Our target is a bacterial Rieske domain-containing protein.

Target sequence: MRRFLGCILLIFLISCSSDSTNRNPYLQEVNFRFDLNLNLPLYNGLNNIGNPVYVGNDGVGTRGVFVMRAGLSGAQFVAWEASCPNHAPNTCSTMSIDGQNVVCDCEGYTYNLFTGQQLDRPDDGGRYYDLLFYRATQSGNTVVISN

Starting minibinder: DEEERQRQIKRIQFMQEFMANFEEAIRRKKAAGKEEDKAEIALVERILKSAKEGFVMMVKRFIEANQ

Predicted structure:
Amino acid sequence: MRRFLGCILLIFLISCSSDSTNRNPYLQEVNFRFDLNLNLPLYNGLNNIGNPVYVGNDGVGTRGVFVMRAGLSGAQFVAWEASCPNHAPNTCSTMSIDGQNVVCDCEGYTYNLFTGQQLDRPDDGGRYYDLLFYRATQSGNTVVISN
Amino acid sequence: DEEERQRQIKRIQFMQEFMANFEEAIRRKKAAGKEEDKAEIALVERILKSAKEGFVMMVKRFIEANQ
């Protein structure tokens, strides 16, 4: 009986599943990797701080990503999901770049690309979400964007 | 949850240093008074303004989340 209890306890511990928890109630967590080459003309504007680029390639996030260099020393980049974080994906969900912000064309909500923070949350007691974060790590001339 | 809080603190510190370095860079270029620097100064001031707006919101929400 004690050996059966030990085996059951061990099986229970081994079978502890890792659940993927959505950070945002409207957006599914998607797994992806995109290797961005800073030497390509499409992306070389990222060598300037505060000059965001939209990456809309298939399989990159839900509606693509916005990427921007946000560090003065070293190669610190930020990457954000391009689908508005405050509603489920629809026909106007892919946001537009406006300087160092992005704007959701559905509601007109604006988000800061340095910190991901929504700048214009309504004061109505509702719950609002900031941009969905993705990893961005530079290795040589490549920025690896992933989730 | 403590790991996330520490990540937020590190981001706040990073943004403080980033903004301070930009302010110093602007001050030095303005003191040099070169005509060819005016467009660059205006661009860097716009970037700094945007970083400050994001920072204010980040700190506000950090405080709210930790009350």

Every structure and binding effect here is a computed prediction, and nothing has been measured.

## Mutant 1: Met57

Changing the binder's Met57 to Asn seems to diminish predicted affinity sharply. In the parent, which is always our best design so far, this methionine sits on the second helix and rests against the target's Gln117. With asparagine, the binder has no reliable placement on the target. Perhaps a short, polar side chain is a poor substitute for that nonpolar contact. We keep the parent.

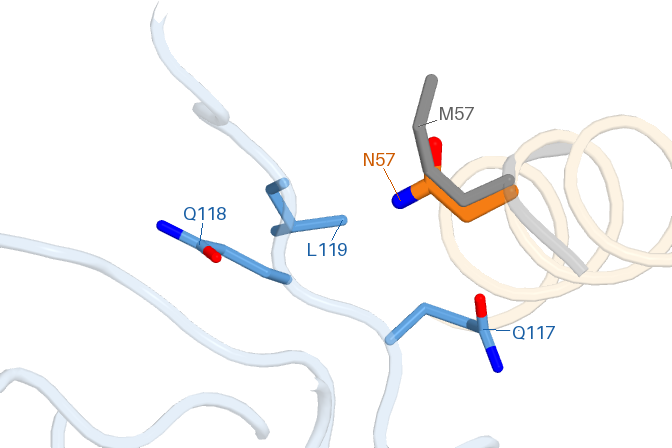
Met57 to Asn is overlaid on the parent's pose, with the old side chain gray, the new one orange, and target residues Gln117, Gln118 and Leu119 blue. These views use one predicted model apiece and draw its polar contacts as dashes; only those that persist from model to model count as bonds in the text.

## Mutant 2: Phe14 and Ala51

When Phe14 to Ile and Ala51 to Gln are introduced into the parent, predicted binding is greatly weakened. Phe14, on the binder's first helix, lies against target Gly71 and Gln76, while Ala51, on the second, touches target Phe114. The mutant's pose is too uncertain to read. Losing an aromatic ring could hurt, as could crowding Phe114 with a polar side chain, but we cannot separate the two. Neither is kept.

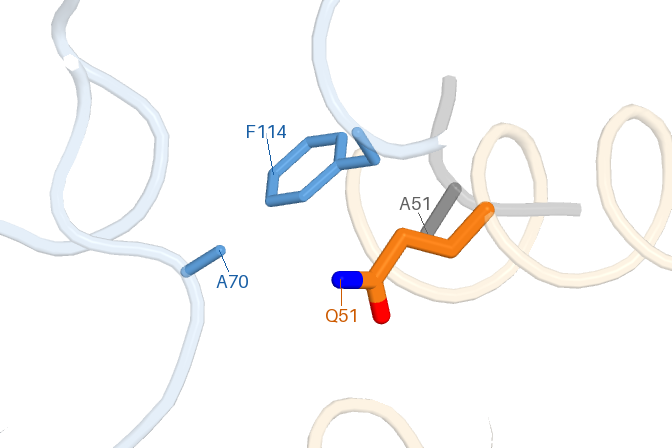
Ala51 to Gln is shown with target Ala70 and Phe114.

## Mutant 3: Gly54

Next is Gly54 to Tyr, and the computed verdict is a badly impaired binder. The backbone of this second-helix glycine hydrogen-bonds to target Thr115. Having no side chain, glycine lets a helix come very close to its partner, and a tyrosine ring probably blocks that approach, though we have no trustworthy mutant complex to check. Glycine stays.

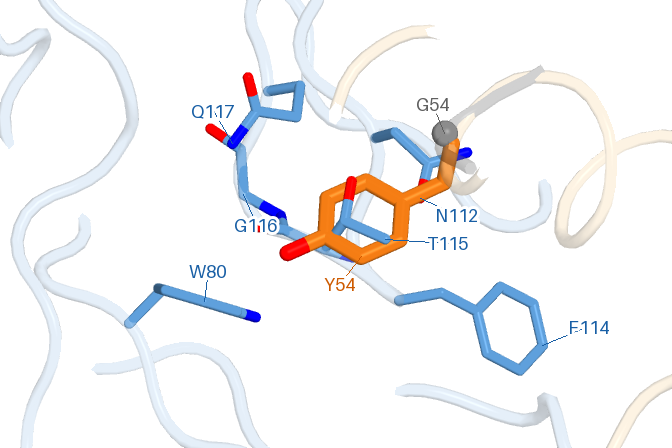
Gly54 to Tyr is laid onto the parent's pose near target Asn112, Phe114 and Thr115.

## Mutant 4: Met57

The Met57 to Pro mutant is predicted to bind the target far more avidly than the parent. Proline leans on target Gln117 just as methionine does, so the contacts alone don't explain the gain. Unlike asparagine, it keeps the position nonpolar, and its compact ring may fit better or adjust the helix locally. Proline usually disrupts helices, so treat this as particular to the site. This mutant becomes the parent.

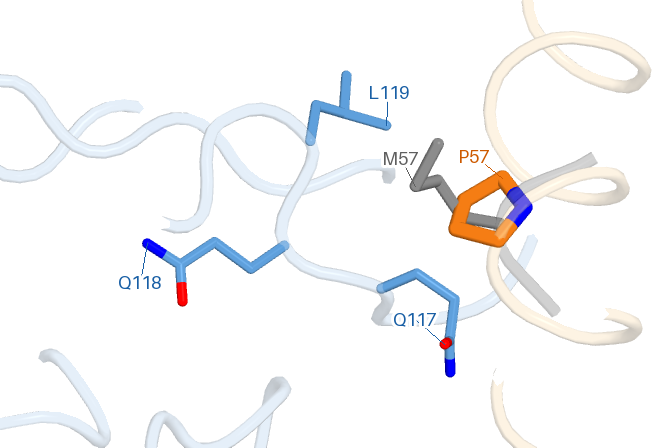
Met57 to Pro appears beside target Gln117, Gln118 and Leu119.

## Mutant 5: Phe22 and Arg61

Note that Phe22 to Tyr, together with Arg61 to Asn, is expected to weaken the complex severely. At binder position 22, on the first helix, either ring touches target Ile49 and Leu72. The visible change is on the second helix, where Arg61 hydrogen-bonds to the target's Gln117 and the backbone of Gln118, lies against Arg121 despite their like charges, and forms a salt bridge with Asp130. Asparagine retains only the bond to Gln117. That loss is a plausible cause, although the tyrosine may contribute. We drop both mutations.

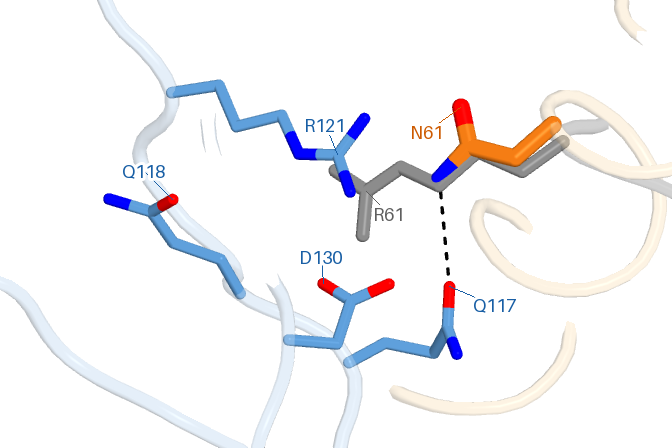
Arg61 to Asn is shown with target Gln117, Gln118, Arg121 and Asp130.

## Mutant 6: Ser50

Ser50 to Met seems to cost a great deal of modelled affinity. This second-helix serine nestles against target Gln100 and Phe114, and hydrogen-bonds to target Asn112 through both backbone and side chain. No dependable pose emerges with methionine, which lacks the hydroxyl and is probably too long for the space. We retain serine.

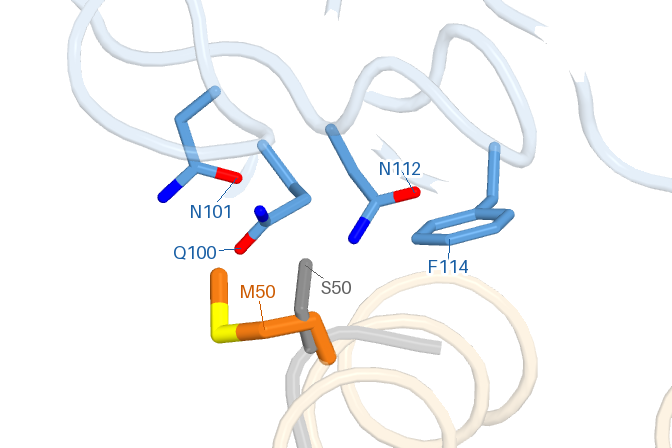
Ser50 to Met is drawn among target Gln100, Asn101, Asn112 and Phe114.

## Mutant 7: Ala51

When Ala51 to Val goes into the parent, computed binding falls steeply. Valine still touches target Phe114, but the binder shifts: its Ser50 loses contact with Phe114, and its Pro57 comes away from target Gln117. Even a modest increase in bulk apparently displaces the second helix, which would also fit the earlier mutant carrying glutamine here. Alanine stays.

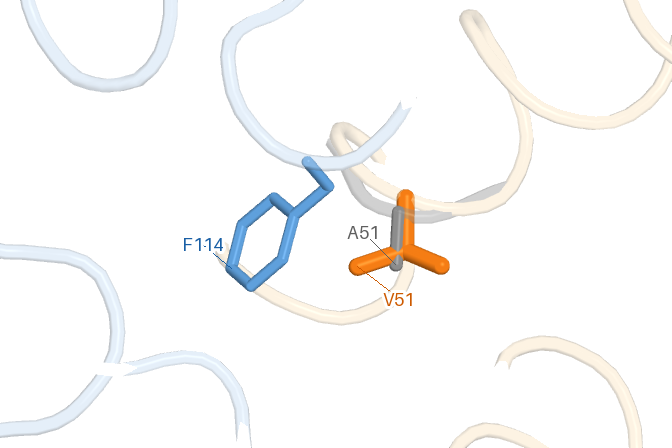
Ala51 to Val is shown next to target Phe114.

## Mutant 8: Ser50 and Arg61

For Ser50 to Tyr with Arg61 to Leu, the predicted verdict is a much poorer binder. We cannot place this mutant with any certainty, so we reason from the parent. Tyrosine puts a large ring where serine fits against target Asn112, and leucine can supply neither arginine's side-chain hydrogen bonds nor its charge pairing with target Asp130. Either could be responsible, and neither goes forward.

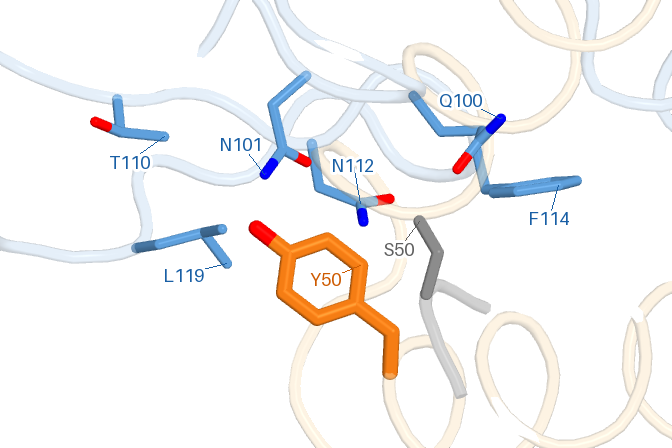
Ser50 to Tyr is overlaid on the parent's pose near target Gln100, Asn112 and Phe114.

## Mutant 9: Ile47

The Ile47 to Phe mutant is expected to bind much less avidly than the parent. Ile47, on the second helix, makes hydrophobic contact with the target's Ile49 and Phe114. Phenylalanine is hydrophobic too, yet it yields no convincing complex. The difficulty may be shape, with a broad, rigid ring fitting poorly where a branched aliphatic chain sits. The parent is unchanged.

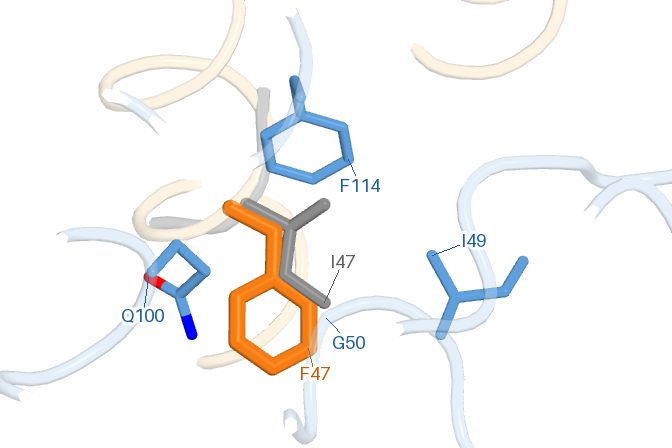
Ile47 to Phe is laid onto the parent's pose beside target Ile49, Gly50, Gln100 and Phe114.

## Mutant 10: Arg61

Now take Arg61 to Asn on its own, which is expected to weaken the complex greatly. Again the hydrogen bond to target Gln117 survives, while the interactions with Gln118, Arg121 and Asp130 disappear. So this mutation is enough for a large loss without any change at binder position 22. Arginine's reach and positive charge are the likely assets, and we keep it.

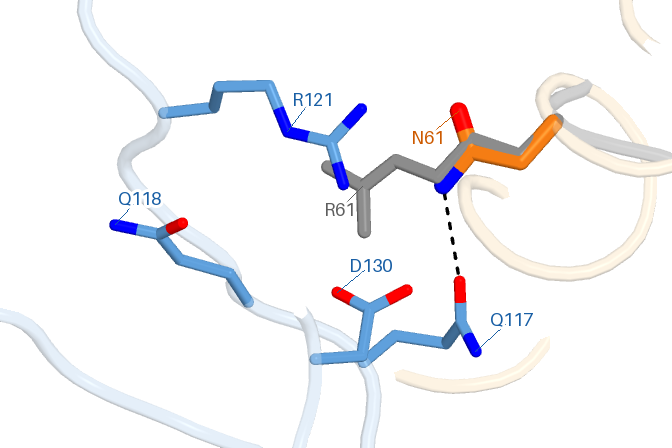
Arg61 to Asn is seen alongside target Gln117, Gln118, Arg121 and Asp130.

## Mutant 11: Arg11 and Arg61

Combining Arg11 to Asn with Arg61 to Asp seems to diminish predicted affinity drastically. In the parent, Arg11 reaches from the first helix to hydrogen-bond with the backbone of target Phe114. The mutant's position is unresolved, but asparagine may be too short for that bond, and aspartate at 61 would offer target Asp130 a negative charge in place of a positive partner. Both are set aside.

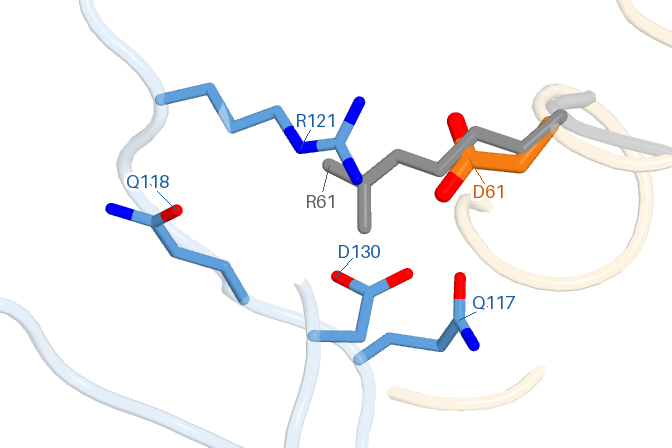
Arg61 to Asp is overlaid on the parent's pose with target Gln117, Gln118, Arg121 and Asp130.

## Mutant 12: Phe22 and Ile47

When Phe22 to Tyr and Ile47 to Tyr are introduced together, modelled binding is far weaker. The binder's Tyr22 still touches target Ile49 and Leu72. Its Tyr47 keeps target Ile49 and Phe114, adds Gly50 and Gln100, and hydrogen-bonds to the Ile49 backbone. These richer contacts don't account for the loss. An aromatic ring at 47 may be unwelcome, as phenylalanine suggests, but neither tyrosine is isolated here. We stay with the parent.

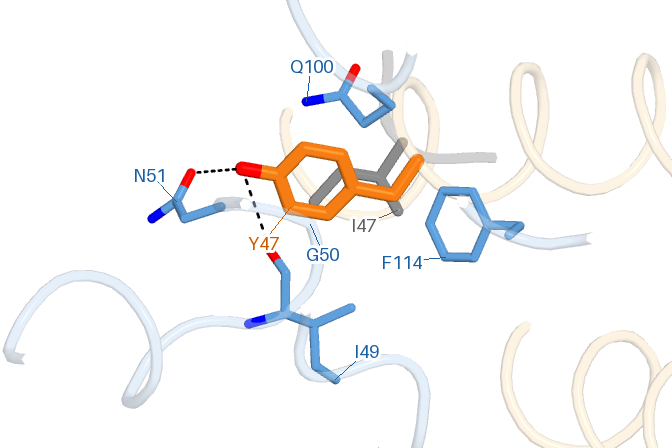
Ile47 to Tyr is drawn with target Ile49, Gly50, Gln100 and Phe114.

## Mutant 13: Arg11

Here is Arg11 to Asn alone, and the computed verdict is an impaired binder, though less severely than when Arg61 changes too. The hydrogen bond to the backbone of target Phe114 is gone, and asparagine finds no lasting partner on the target. Presumably it takes a long side chain to span this gap. Arg11 remains.

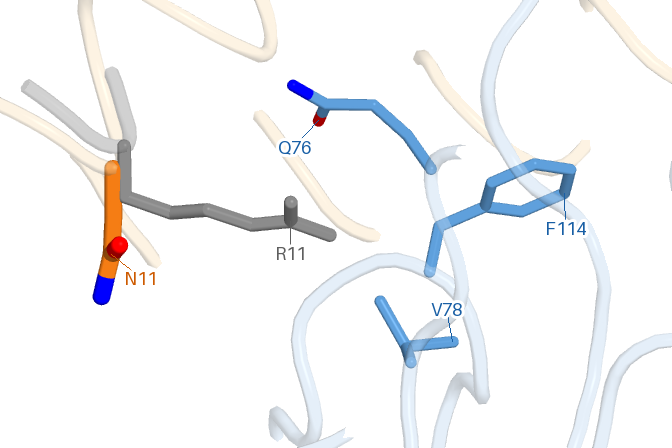
Arg11 to Asn is shown with target Gln76, Val78 and Phe114.

## Mutant 14: Met58 and Arg61

The mutant carrying Met58 to Leu and Arg61 to Trp is predicted to hold the target far less tightly than the parent. On the second helix, leucine preserves methionine's contacts with target Thr115 and Gln117. Tryptophan lies against target Arg121 but gives up the hydrogen bonds and the salt bridge. This suggests that bulk cannot replace arginine's polar interactions, although leucine may share the blame. Neither is kept.

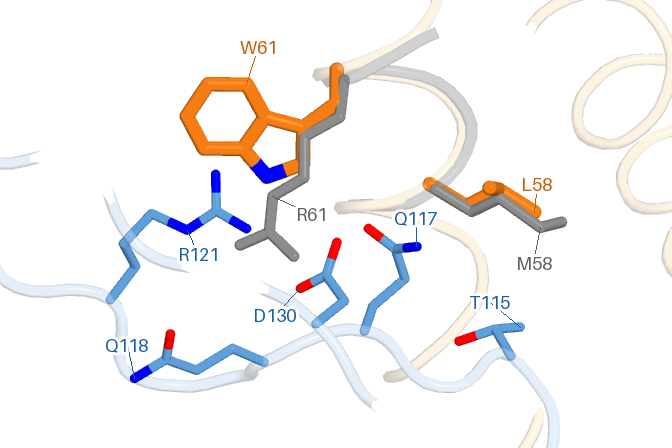
Met58 to Leu and Arg61 to Trp appear with target Thr115, Gln117, Gln118, Arg121 and Asp130.

## Mutant 15: Phe18 and Ile47

Note that Phe18 to Val, together with Ile47 to Leu, is expected to strengthen the complex greatly. On the first helix, Phe18 touches target Ile49, Ala70, Gly71, Leu72 and Phe114, whereas valine reaches only Ala70 and Gly71. On the second, leucine keeps isoleucine's contacts with target Ile49 and Phe114 and adds Gly50 and Gln100.

Other binder residues respond. Arg11 now meets target Phe133, Phe14 meets target Val78, and Asn21 hydrogen-bonds to target Ser73, while Ser50 lets go of target Gln100. The smaller valine may allow the first helix to settle while leucine fills space nearby, but the credit belongs to the pair. Both join Pro57 in the new parent.

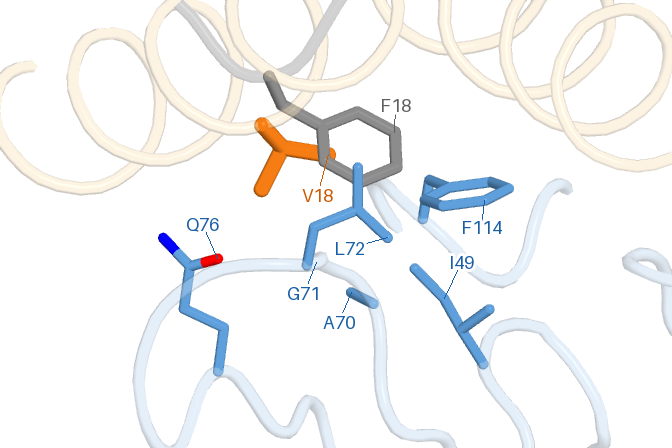
Phe18 to Val is drawn among target Ile49, Ala70, Gly71, Leu72 and Phe114.

## Mutant 16: Glu53

Glu53 to Asp seems to leave predicted affinity intact. Either side chain at this second-helix position only grazes target Asn112 and Leu119, so shortening it while preserving the charge probably disturbs little. With no clear gain, we keep glutamate.

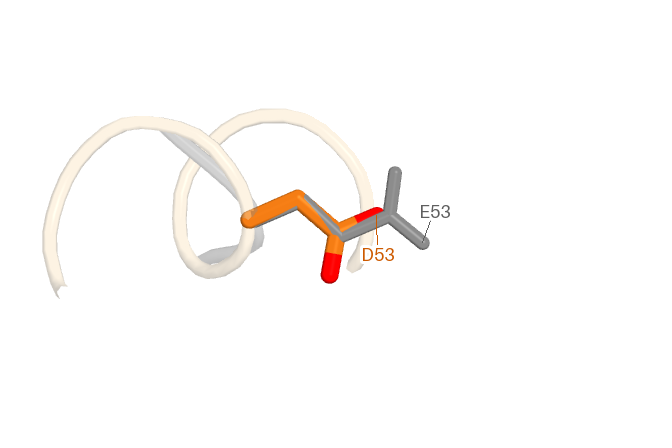
Glu53 to Asp is shown with no target residue near enough to draw.

## Mutant 17: Phe22 and Met58

When Phe22 to Tyr and Met58 to Gln enter the parent, predicted binding drops sharply. In this parent, Phe22 touches target Ile49, Gly71, Leu72 and Phe114. Tyrosine gains a hydrogen bond to the backbone of target Ala70 but loses Ile49 and Gly71, and glutamine at 58 keeps target Gln117 but loses Thr115. The binder's Val18 also parts from Gly71, and its Asn21 no longer bonds to target Ser73. Added polarity may be unsettling the packing at either site, and neither mutation is retained.

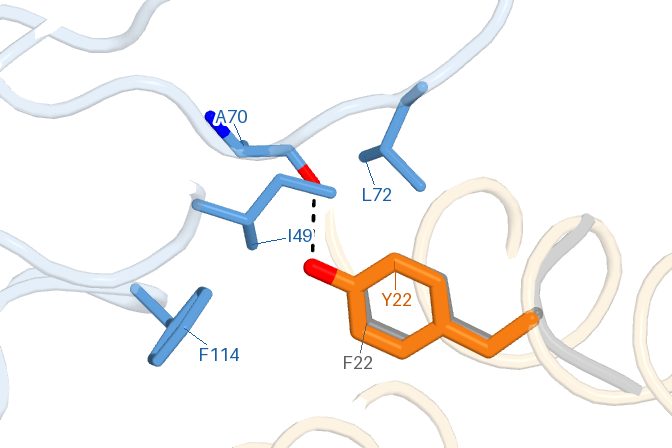
Phe22 to Tyr is shown, with the parent laid onto the mutant's pose, beside target Ile49, Ala70, Leu72 and Phe114.

## What the target wants

The best design of the series carries Phe18 to Val, Ile47 to Leu and Met57 to Pro. It is predicted to bind far better than the start, with a confidently modelled interface.

Its sequence: DEEERQRQIKRIQFMQEVMANFEEAIRRKKAAGKEEDKAEIALVERLLKSAKEGFVPMVKRFIEANQ

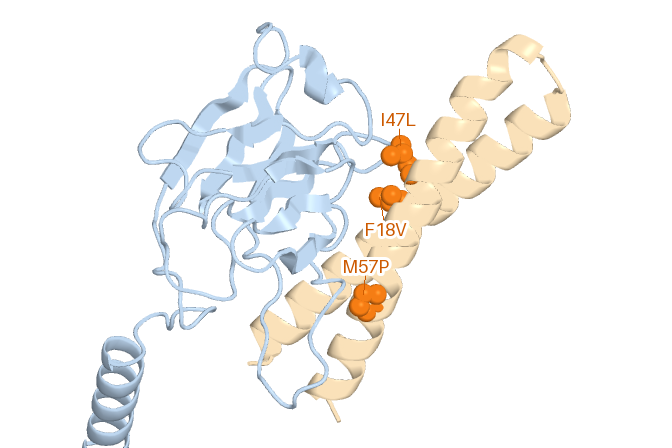
The whole final complex has the target in pale blue and the binder in pale orange, with side chains that differ from the start as orange spheres.

The predictions favor a binder that surrounds the target's Phe114 and neighboring loops with nonpolar side chains, here Met15, Phe22, Leu47 and Ala51. Valine at binder position 18 and leucine at 47 are favored as a pair, while aromatic rings at 47 fare poorly. Every mutant with tyrosine at 22 also does badly, though always alongside another mutation.

Along the binder's second helix, the predictions favor small residues: serine at 50 to bond with target Asn112, alanine at 51, and glycine at 54 against target Thr115. Avoid adding bulk at any of them. Beside target Gln117, position 57 does best with proline and worst with asparagine, and Met58 supplies further packing. Position 53 accepts either acidic residue.

Finally, the predictions favor long arginines at both ends of the interface. The binder's Arg11 reaches target Phe133 in the best design, and its Arg61 engages target Gln117, Gln118 and Asp130. Shortening either to asparagine costs predicted affinity, especially at 61, where length, hydrogen bonding and positive charge appear to work together.